The starting design is a 71-residue helical minibinder, and it has no well-defined position on its target, an acyl-CoA thioesterase from Betaproteobacteria. Every structure here, and every gain, loss or tie, is a computational estimate rather than a measurement.

Target sequence: MSTPKLKHIYELMITFGDCDPAGIVFYPNFYRFIDRTFHDWLRVWGSHDALASRVDGLALGLIDSGAQFHHVVRDGDKLRIELYTTDWRNKTFKLEYRAFIEETLCLTAFEVRGLFQLFNGQVKAAEISALKKLIDP

Starting design: SEEFERNLARQLKITAKYYSADEVIEILAGPIDFADAESLRKVIERLEAADGDYSELIAKLKAILAEKEAQ

Backbone model:
């Protein structure tokens, strides 16, 4: 069992358009925010596509995702999203996200991702040790 | 590349808002290790030009740069 390791911090301002009529963030938008956090992390290596290509991949594909909501988030809030890695397995790794307003934990979420490559004209999951050495040495 | 250098410098500054210089180095070890000597030098230059005091972080990055240049 590995302890989650913080890899990236993404900050954003919540605006009126992110919210439902009650003035609270419409929950699907949290998935957009964690996806932006993931891609902002990969910008350090250029882009998702650039990183995937460096390890002979088509994509760091999403296998599973989920979220728990702990505190409402409203128009004007400054949200800080922390990205962690926790579970490097043979063909998958896990991302955990924690979103805060100042010190208040608002959301926890996870993604499980794999590296997908082309083998003989078919897309298949690949071993991820090369990816791990590059982005989590 | 300039995009890589800009992005890493930005993330170093953001992370330094919340964590010590030693912790920042550990958190961002992947991108720092990935950077070649030229890119890391340019990232350091961006931190030196930035508003705020990053002196301890810069000192640690310069030590890493020296190791990269010795190879």
């Amino acid at each position: 069992m590995s302890t989650p390791k913080l890899k990236h911090i993404y900050e954003l301002m919540i605006t009126f358009g992110d919210c439902d009529p009650a003035g609270i963030v419409f929950y699907p938008n949290f998935y957009r925010f964690i996806d932006r956090t993931f891609h902002d992390w990969l910008r350090v290596w250029g882009s998702h596509d650039a990183l995937a290509s460096r390890v002979d991949g088509l994509a760091l594909g999403l296998i599973d995702s989920g979220a728990q909501f702990h505190h409402v988030v409203r128009d004007g809030d400054k949200l800080r999203i922390e990205l962690y890695t926790t579970d490097w397995r043979n063909k998958t790794f896990k991302l955990e996200y924690r979103a805060f307003i100042e010190e208040t934990l608002c959301l926890t979420a996870f993604e499980v991702r794999g590296l997908f490559q082309l083998f003989n004209g078919q897309v298949k999951a690949a071993e991820i040790s090369a990816l791990k050495k590059l982005i989590d040495p | 590349s300039e995009e890589f250098e800009r992005n890493l410098a930005r993330q170093l500054k953001i992370t330094a808002k919340y964590y010590s210089a030693d912790e920042v180095i550990e958190i961002l070890a992947g991108p720092i290790d990935f950077a070649d000597a030229e890119s890391l030098r340019k990232v350091i230059e961006r931190l030196e030009a930035a508003d705020g005091d990053y002196s301890e972080l810069i000192a640690k990055l310069k030590a890493i740069l020296a190791e990269k240049e010795a190879q």

Each variant is built on the current lead and compared with it, beginning with the starting design. The first takes binder Glu26 to Met and Ile27 to Leu, both in helix 2 and neither with a known partner. Predicted binding is reduced. The variant also lacks a settled position, so no contact explains the drop.

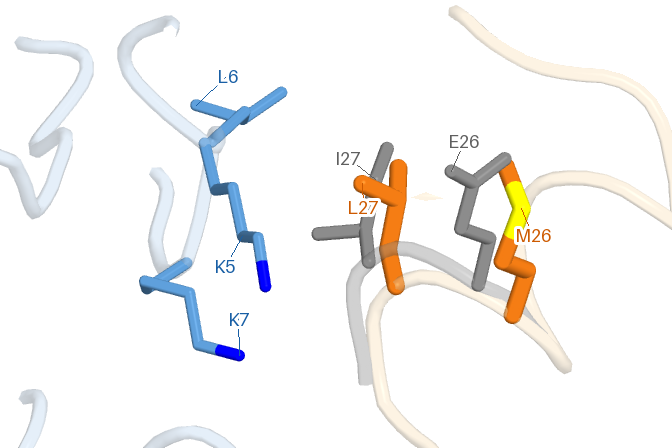
Glu26 to Met and Ile27 to Leu near target Lys5, Leu6 and Lys7, with old side chains gray, new ones orange and target residues blue. Here and below, any dashes link polar atoms that lie close in one sampled model; the description keeps to bonds found in a majority of the models.

In helix 1, binder Leu8 to Trp and Ile14 to Tyr put aromatic rings in place of two aliphatic side chains with no assigned contacts. Computed binding goes down. The placement remains uncertain, and the effects of the two rings cannot be separated.

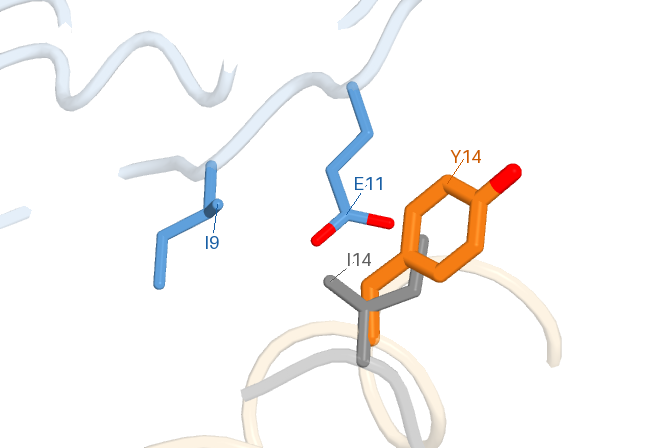
Ile14 to Tyr, with target Ile9 and Glu11.

Binder Glu3 to Asp shortens an acidic side chain in helix 1, again without a known partner. Predicted binding is essentially unchanged, and the starting design stays the lead. The charge is preserved, and the binder still finds no clear site.

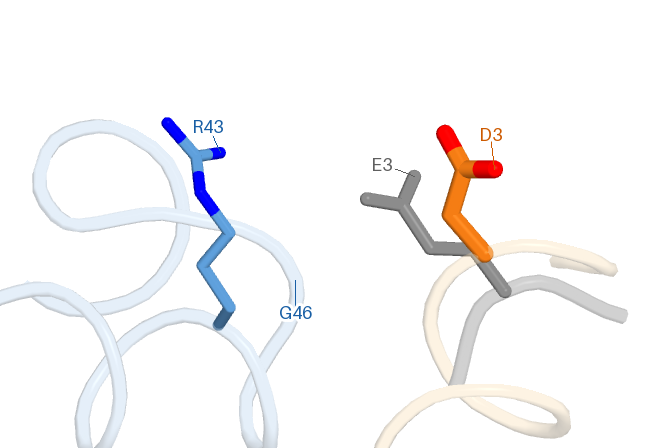
Glu3 to Asp, with target Arg43 and Gly46.

Binder Glu3 to Phe is paired with Phe34 to Arg in helix 2, where contacts are equally undefined. This variant scores below the lead. One substitution removes a charge and the other adds one, but there is no reliable complex in which to judge them.

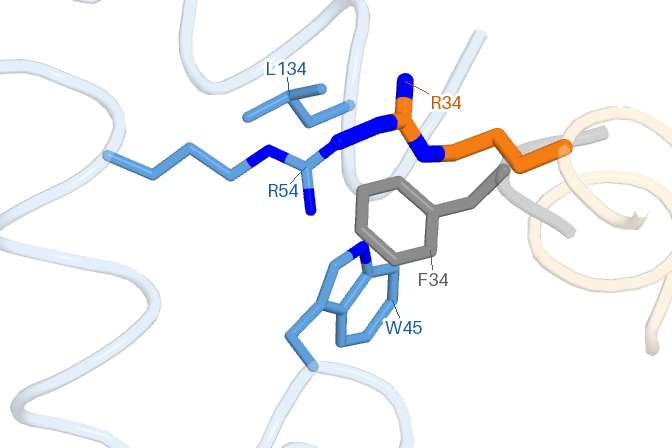
Phe34 to Arg, with target Trp45, Arg54 and Leu134.

Binder Asn7 to Asp turns an amide in helix 1, with no assigned partner, into an acid of similar size. Predicted binding is improved, and this becomes the current lead. The binder now takes a definite position, with Asp7 grazing target Arg43 and Val44. Attraction to the positive Arg43 may help, although no salt bridge appears.

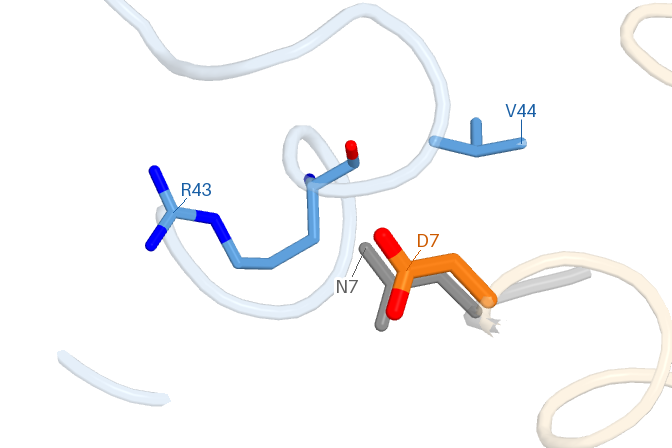
Asn7 to Asp, with target Arg43 and Val44.

Binder Arg10 forms a salt bridge with target Asp40, and binder Ile27 rests against target Leu6 and Lys7. With Arg10 to Ala and Ile27 to Tyr, computed binding falls sharply. The defined placement disappears. Either the missing charge pair or the bulk of the new ring could be responsible.

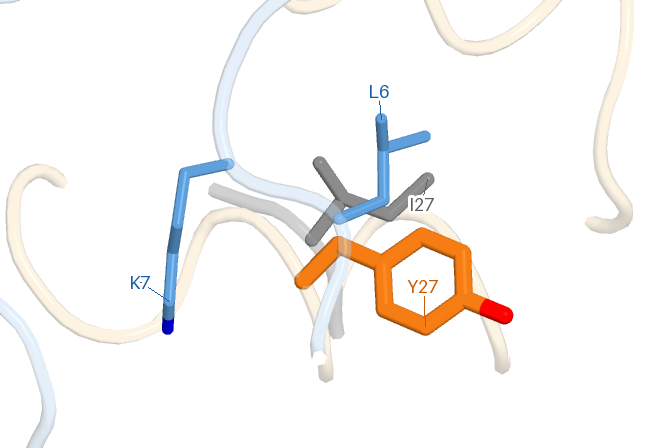
Ile27 to Tyr, with target Leu6 and Lys7.

Binder Ile14 to Phe enlarges a side chain that lies against Ile9, in a strand of the target. The variant scores far below the lead and has no dependable position. Both residues are hydrophobic, so the site probably selects for size and shape as well.

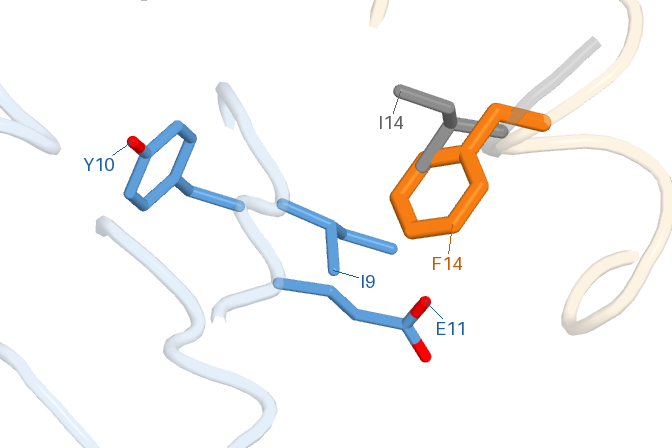
Ile14 to Phe, with target Ile9, Tyr10 and Glu11.

Binder Tyr18, in helix 1, packs against target Ile9, Glu11 and Arg80 and hydrogen-bonds to that glutamate. Tyr18 to Phe removes only its hydroxyl. Predicted binding is greatly reduced, and the complex is no longer well defined. The hydroxyl likely helps hold the ring among these charged neighbours.

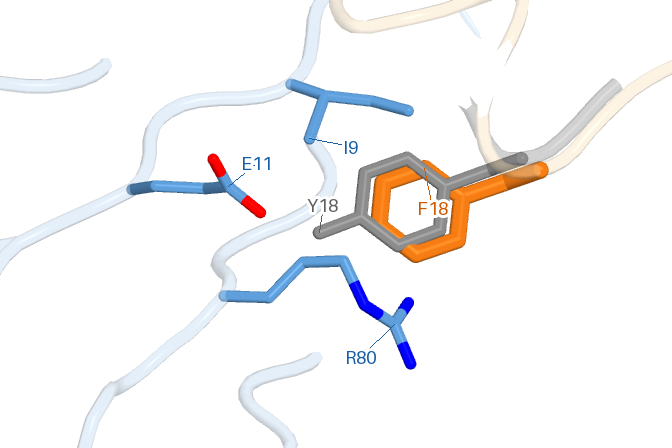
Tyr18 to Phe, with target Ile9, Glu11 and Arg80.

In helix 2, binder Gly30 brushes target Trp45, Leu134 and Pro137, while binder Pro31 sits on target Val44 and Trp45. Gly30 to Glu and Pro31 to Met together raise computed binding, and both are carried forward. Glu30 forms a salt bridge with target Lys7 and packs on Pro137, though it lies near the like charge of Asp136. Met31 keeps only Val44, and binder Phe34 loses target Leu134. The salt bridge may outweigh these costs, but neither substitution is isolated.

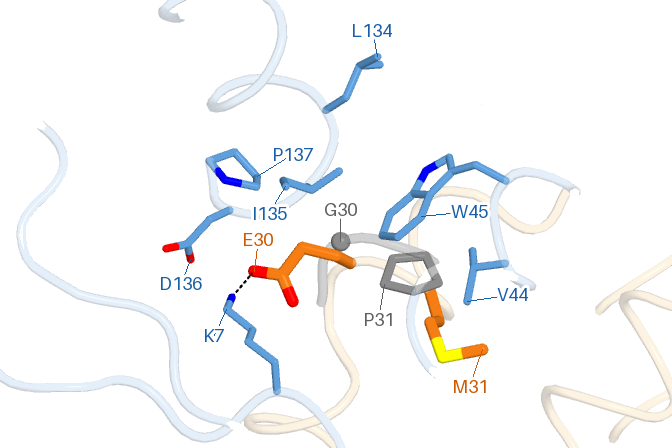
Gly30 to Glu and Pro31 to Met, with target Lys7, Val44, Trp45 and Leu134 through Pro137.

Binder Ile14 now contacts target Ile9 and Glu11, and binder Phe34 contacts target Trp45 and Arg54. Ile14 to Ser with Phe34 to Tyr sends predicted binding steeply down. No clear placement survives. Serine offers little surface for packing and tyrosine adds a polar group at a largely nonpolar contact, so either may be at fault.

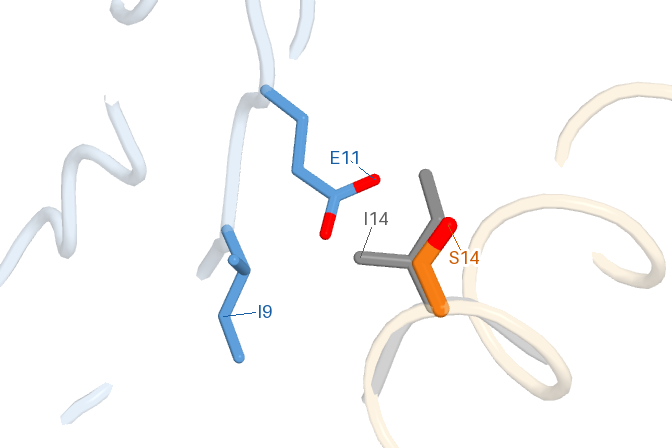
Ile14 to Ser, laid onto the earlier design's pose, with target Ile9 and Glu11.

Binder Tyr19, in the loop after helix 1, touches target Leu6 and Ile9 and hydrogen-bonds to Glu82. Tyr19 to Arg comes with Glu30 to Gly, which gives up the salt bridge to target Lys7 and the contact with Pro137. The pair scores above the lead and replaces it. Arg19 keeps Leu6 and makes a salt bridge with Glu82, while Gly30 only skims target Leu134 and Pro137. Elsewhere, binder Asp7 settles against target Arg43 and Val44, and binder Gln11 bonds to the backbone of target Trp41, though binder Thr15 leaves target Ile9. The new charge pair and relief from repulsion by target Asp136 are both plausible causes.

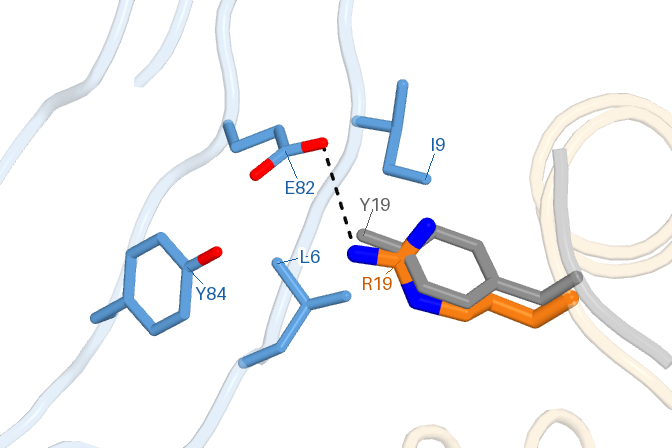
Tyr19 to Arg, with target Leu6, Ile9, Glu82 and Tyr84.

Binder Met31 to Pro restores the original residue at a position touching only target Val44. Computed binding goes up, giving a new lead. Pro31 covers both Val44 and Trp45, suggesting that its compact ring fits this hydrophobic patch better than a flexible chain. Binder Gln11 trades a hydrogen bond to target His8 for one to the Asp40 backbone, and binder Lys17 is no longer close to the like-charged target Lys78. This lead differs from the first Asp7 design only by Arg19, which points to a benefit from the arginine itself.

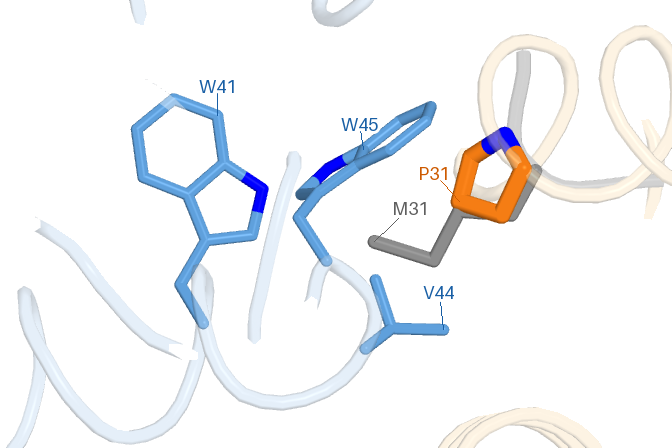
Met31 to Pro, with target Trp41, Val44 and Trp45.

Binder Arg10 pairs with target Asp40, and binder Gln11 packs on target His8 while bonding to the backbone of Asp40 and Trp41. With Arg10 to Leu and Gln11 to Leu, predicted binding is reduced. Leu10 finds no lasting partner, and Leu11 touches only target Val44. Binder Asp7 loses target Arg43, and binder Ile27 loses its backbone hydrogen bond to target Lys7. A hydrophobic contact apparently cannot replace this polar network.

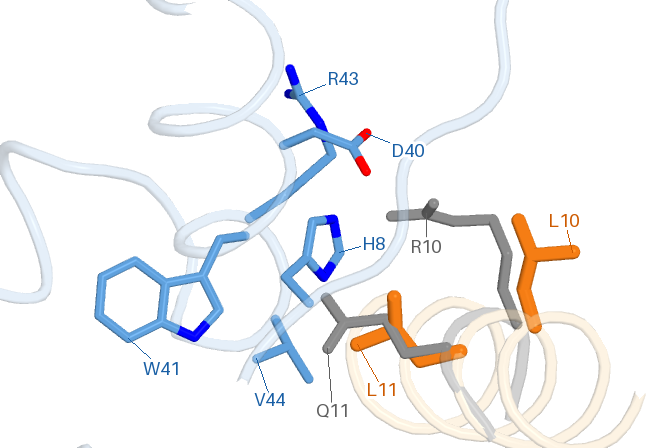
Arg10 to Leu and Gln11 to Leu, with target His8, Asp40, Trp41, Arg43 and Val44.

Binder Gln11 to Lys alters the same backbone-bonding residue, and Tyr18 to Val shrinks the side chain covering target Ile9, Glu11 and Arg80. The variant scores below the lead. Lys11 packs on target His8, Asp40 and Val44, but keeps only the Asp40 backbone bond. Val18 scarcely reaches Ile9 and Arg80, and binder Asp7 moves near the like charge of target Asp40. Lost hydrogen bonds and thinner packing probably both contribute, though the contacts do not explain why this pair costs less than Phe18 did.

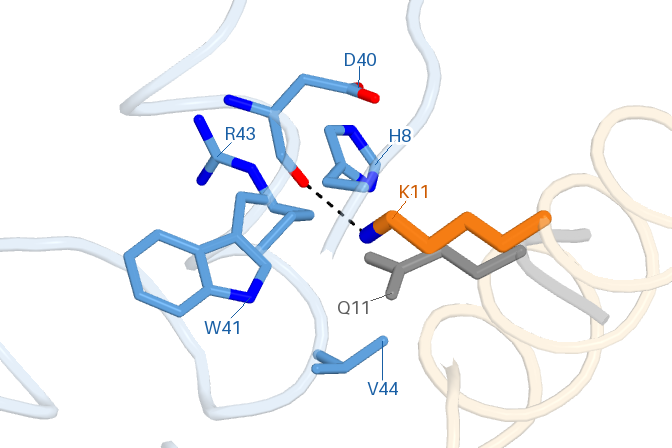
Gln11 to Lys, with target His8, Asp40, Trp41, Arg43 and Val44.

Binder Gly30 to Asn adds a polar side chain where the lead lightly touches target Trp45, Leu134 and Pro137. Computed binding goes down. Asn30 hydrogen-bonds to target Lys7 and the Leu134 backbone, and packs on Ile135 and Pro137. However, binder Gln11 loses its bond to target Trp41, Arg19 leaves target Leu6, and Ile27 loses its bond to target Lys7. The local gains seem to come at the price of shifting the rest of the binder.

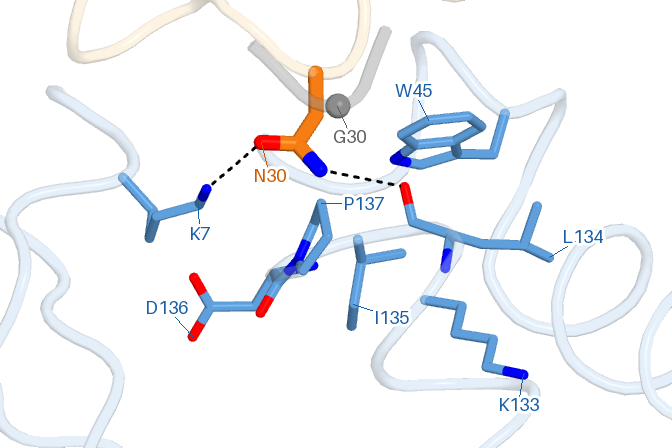
Gly30 to Asn, with target Lys7, Trp45 and Lys133 through Pro137.

Binder Arg19 to Phe replaces the partner of target Leu6 and Glu82, while Gly30 to Asp puts an acid at the light contact with the target's C-terminal end. Predicted binding drops a long way, and the placement becomes uncertain. Phenylalanine cannot pair with Glu82, and Asp30 might be repelled by target Asp136, but their shares are unknown.

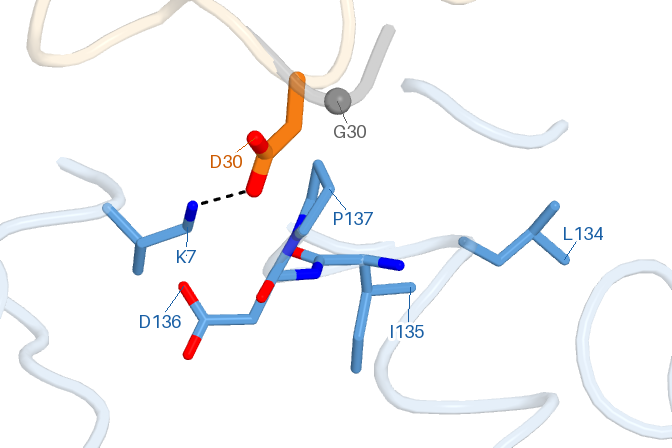
Gly30 to Asp, with target Lys7 and Leu134 through Pro137.

Binder Arg19 to Leu changes that same contact with target Leu6 and Glu82 on its own. The variant scores far below the lead. Leu19 makes only a glancing contact with Leu6 and none with Glu82. Since tyrosine and arginine both bond to this glutamate, the position probably needs a long side chain with a hydrogen-bond donor.

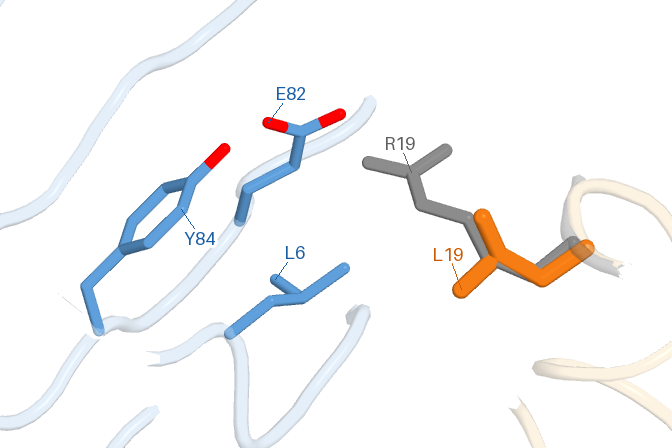
Arg19 to Leu, with target Leu6, Glu82 and Tyr84.

Binder Phe4, in helix 1, lies on target Val44, and binder Gly30 skims target Trp45, Leu134 and Pro137. Phe4 to Tyr with Gly30 to Ser reduces predicted binding. Tyr4 keeps Val44, and Ser30 packs on Trp45 and Ile135 and bonds to the Ile135 backbone. As with Asn30, binder Gln11 and Arg19 lose target Trp41 and Leu6, respectively, and here binder Asp7 also leaves target Val44. A similar shift is plausible, although Tyr4 may share the blame.

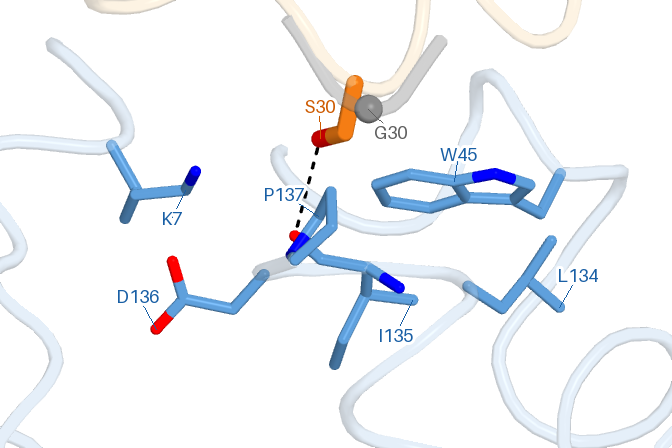
Gly30 to Ser, with target Lys7, Trp45 and Leu134 through Pro137.

Binder Glu26 just reaches target Lys7, and binder Phe34 nestles against target Trp45, Arg54 and Leu134. With Glu26 to Leu and Phe34 to Trp, computed binding goes down heavily. The binder has no reliable position. The larger ring may crowd its site, or losing the acid near Lys7 may matter.

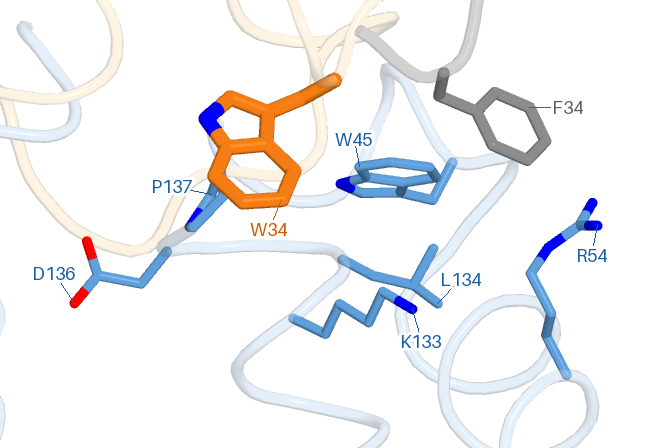
Phe34 to Trp, laid onto the earlier design's pose, with target Trp45, Arg54, Lys133, Leu134, Asp136 and Pro137.

The best design overall is the lead obtained by restoring Pro31. It differs from the start only by Asn7 to Asp and Tyr19 to Arg, yet its predicted binding is greatly improved and its modelled interface is well defined.

Final design: SEEFERDLARQLKITAKYRSADEVIEILAGPIDFADAESLRKVIERLEAADGDYSELIAKLKAILAEKEAQ

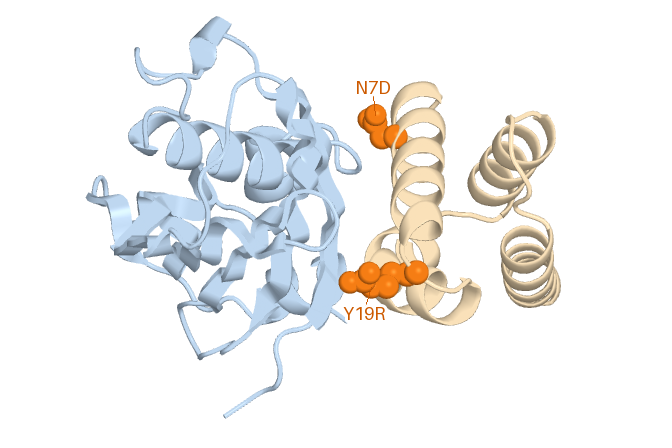
The whole final complex, with the target pale blue, the binder pale orange and the side chains that differ from the start as orange spheres.

The predictions favor a binder that spans the target's strands and the neighbouring helix. On the strands, they favor Arg19 for target Glu82 and Leu6, Tyr18 with its hydroxyl for target Glu11, and the branched Ile14 beside it. Binder Lys17 adds a salt bridge to that same glutamate, and Ile27 lies on target Leu6 and Lys7. Along the target's helix, they favor an acid at binder position 7 near Arg43, with Arg10 and Gln11 serving Asp40 and the nearby backbone. Binder Phe4, Pro31 and Phe34 cover the hydrophobic patch formed by target Val44, Trp45 and Leu134.

The clearest things to avoid are phenylalanine at binder position 14 or 18, a purely hydrophobic residue at 19, and methionine or asparagine in place of Pro31 or Gly30, respectively. Changes at 4, 10, 11, 26, 27 and 34 fare poorly too, but only in pairs, so that evidence is weaker. On this target, a new contact appears worthwhile only when its benefit exceeds what it disturbs elsewhere.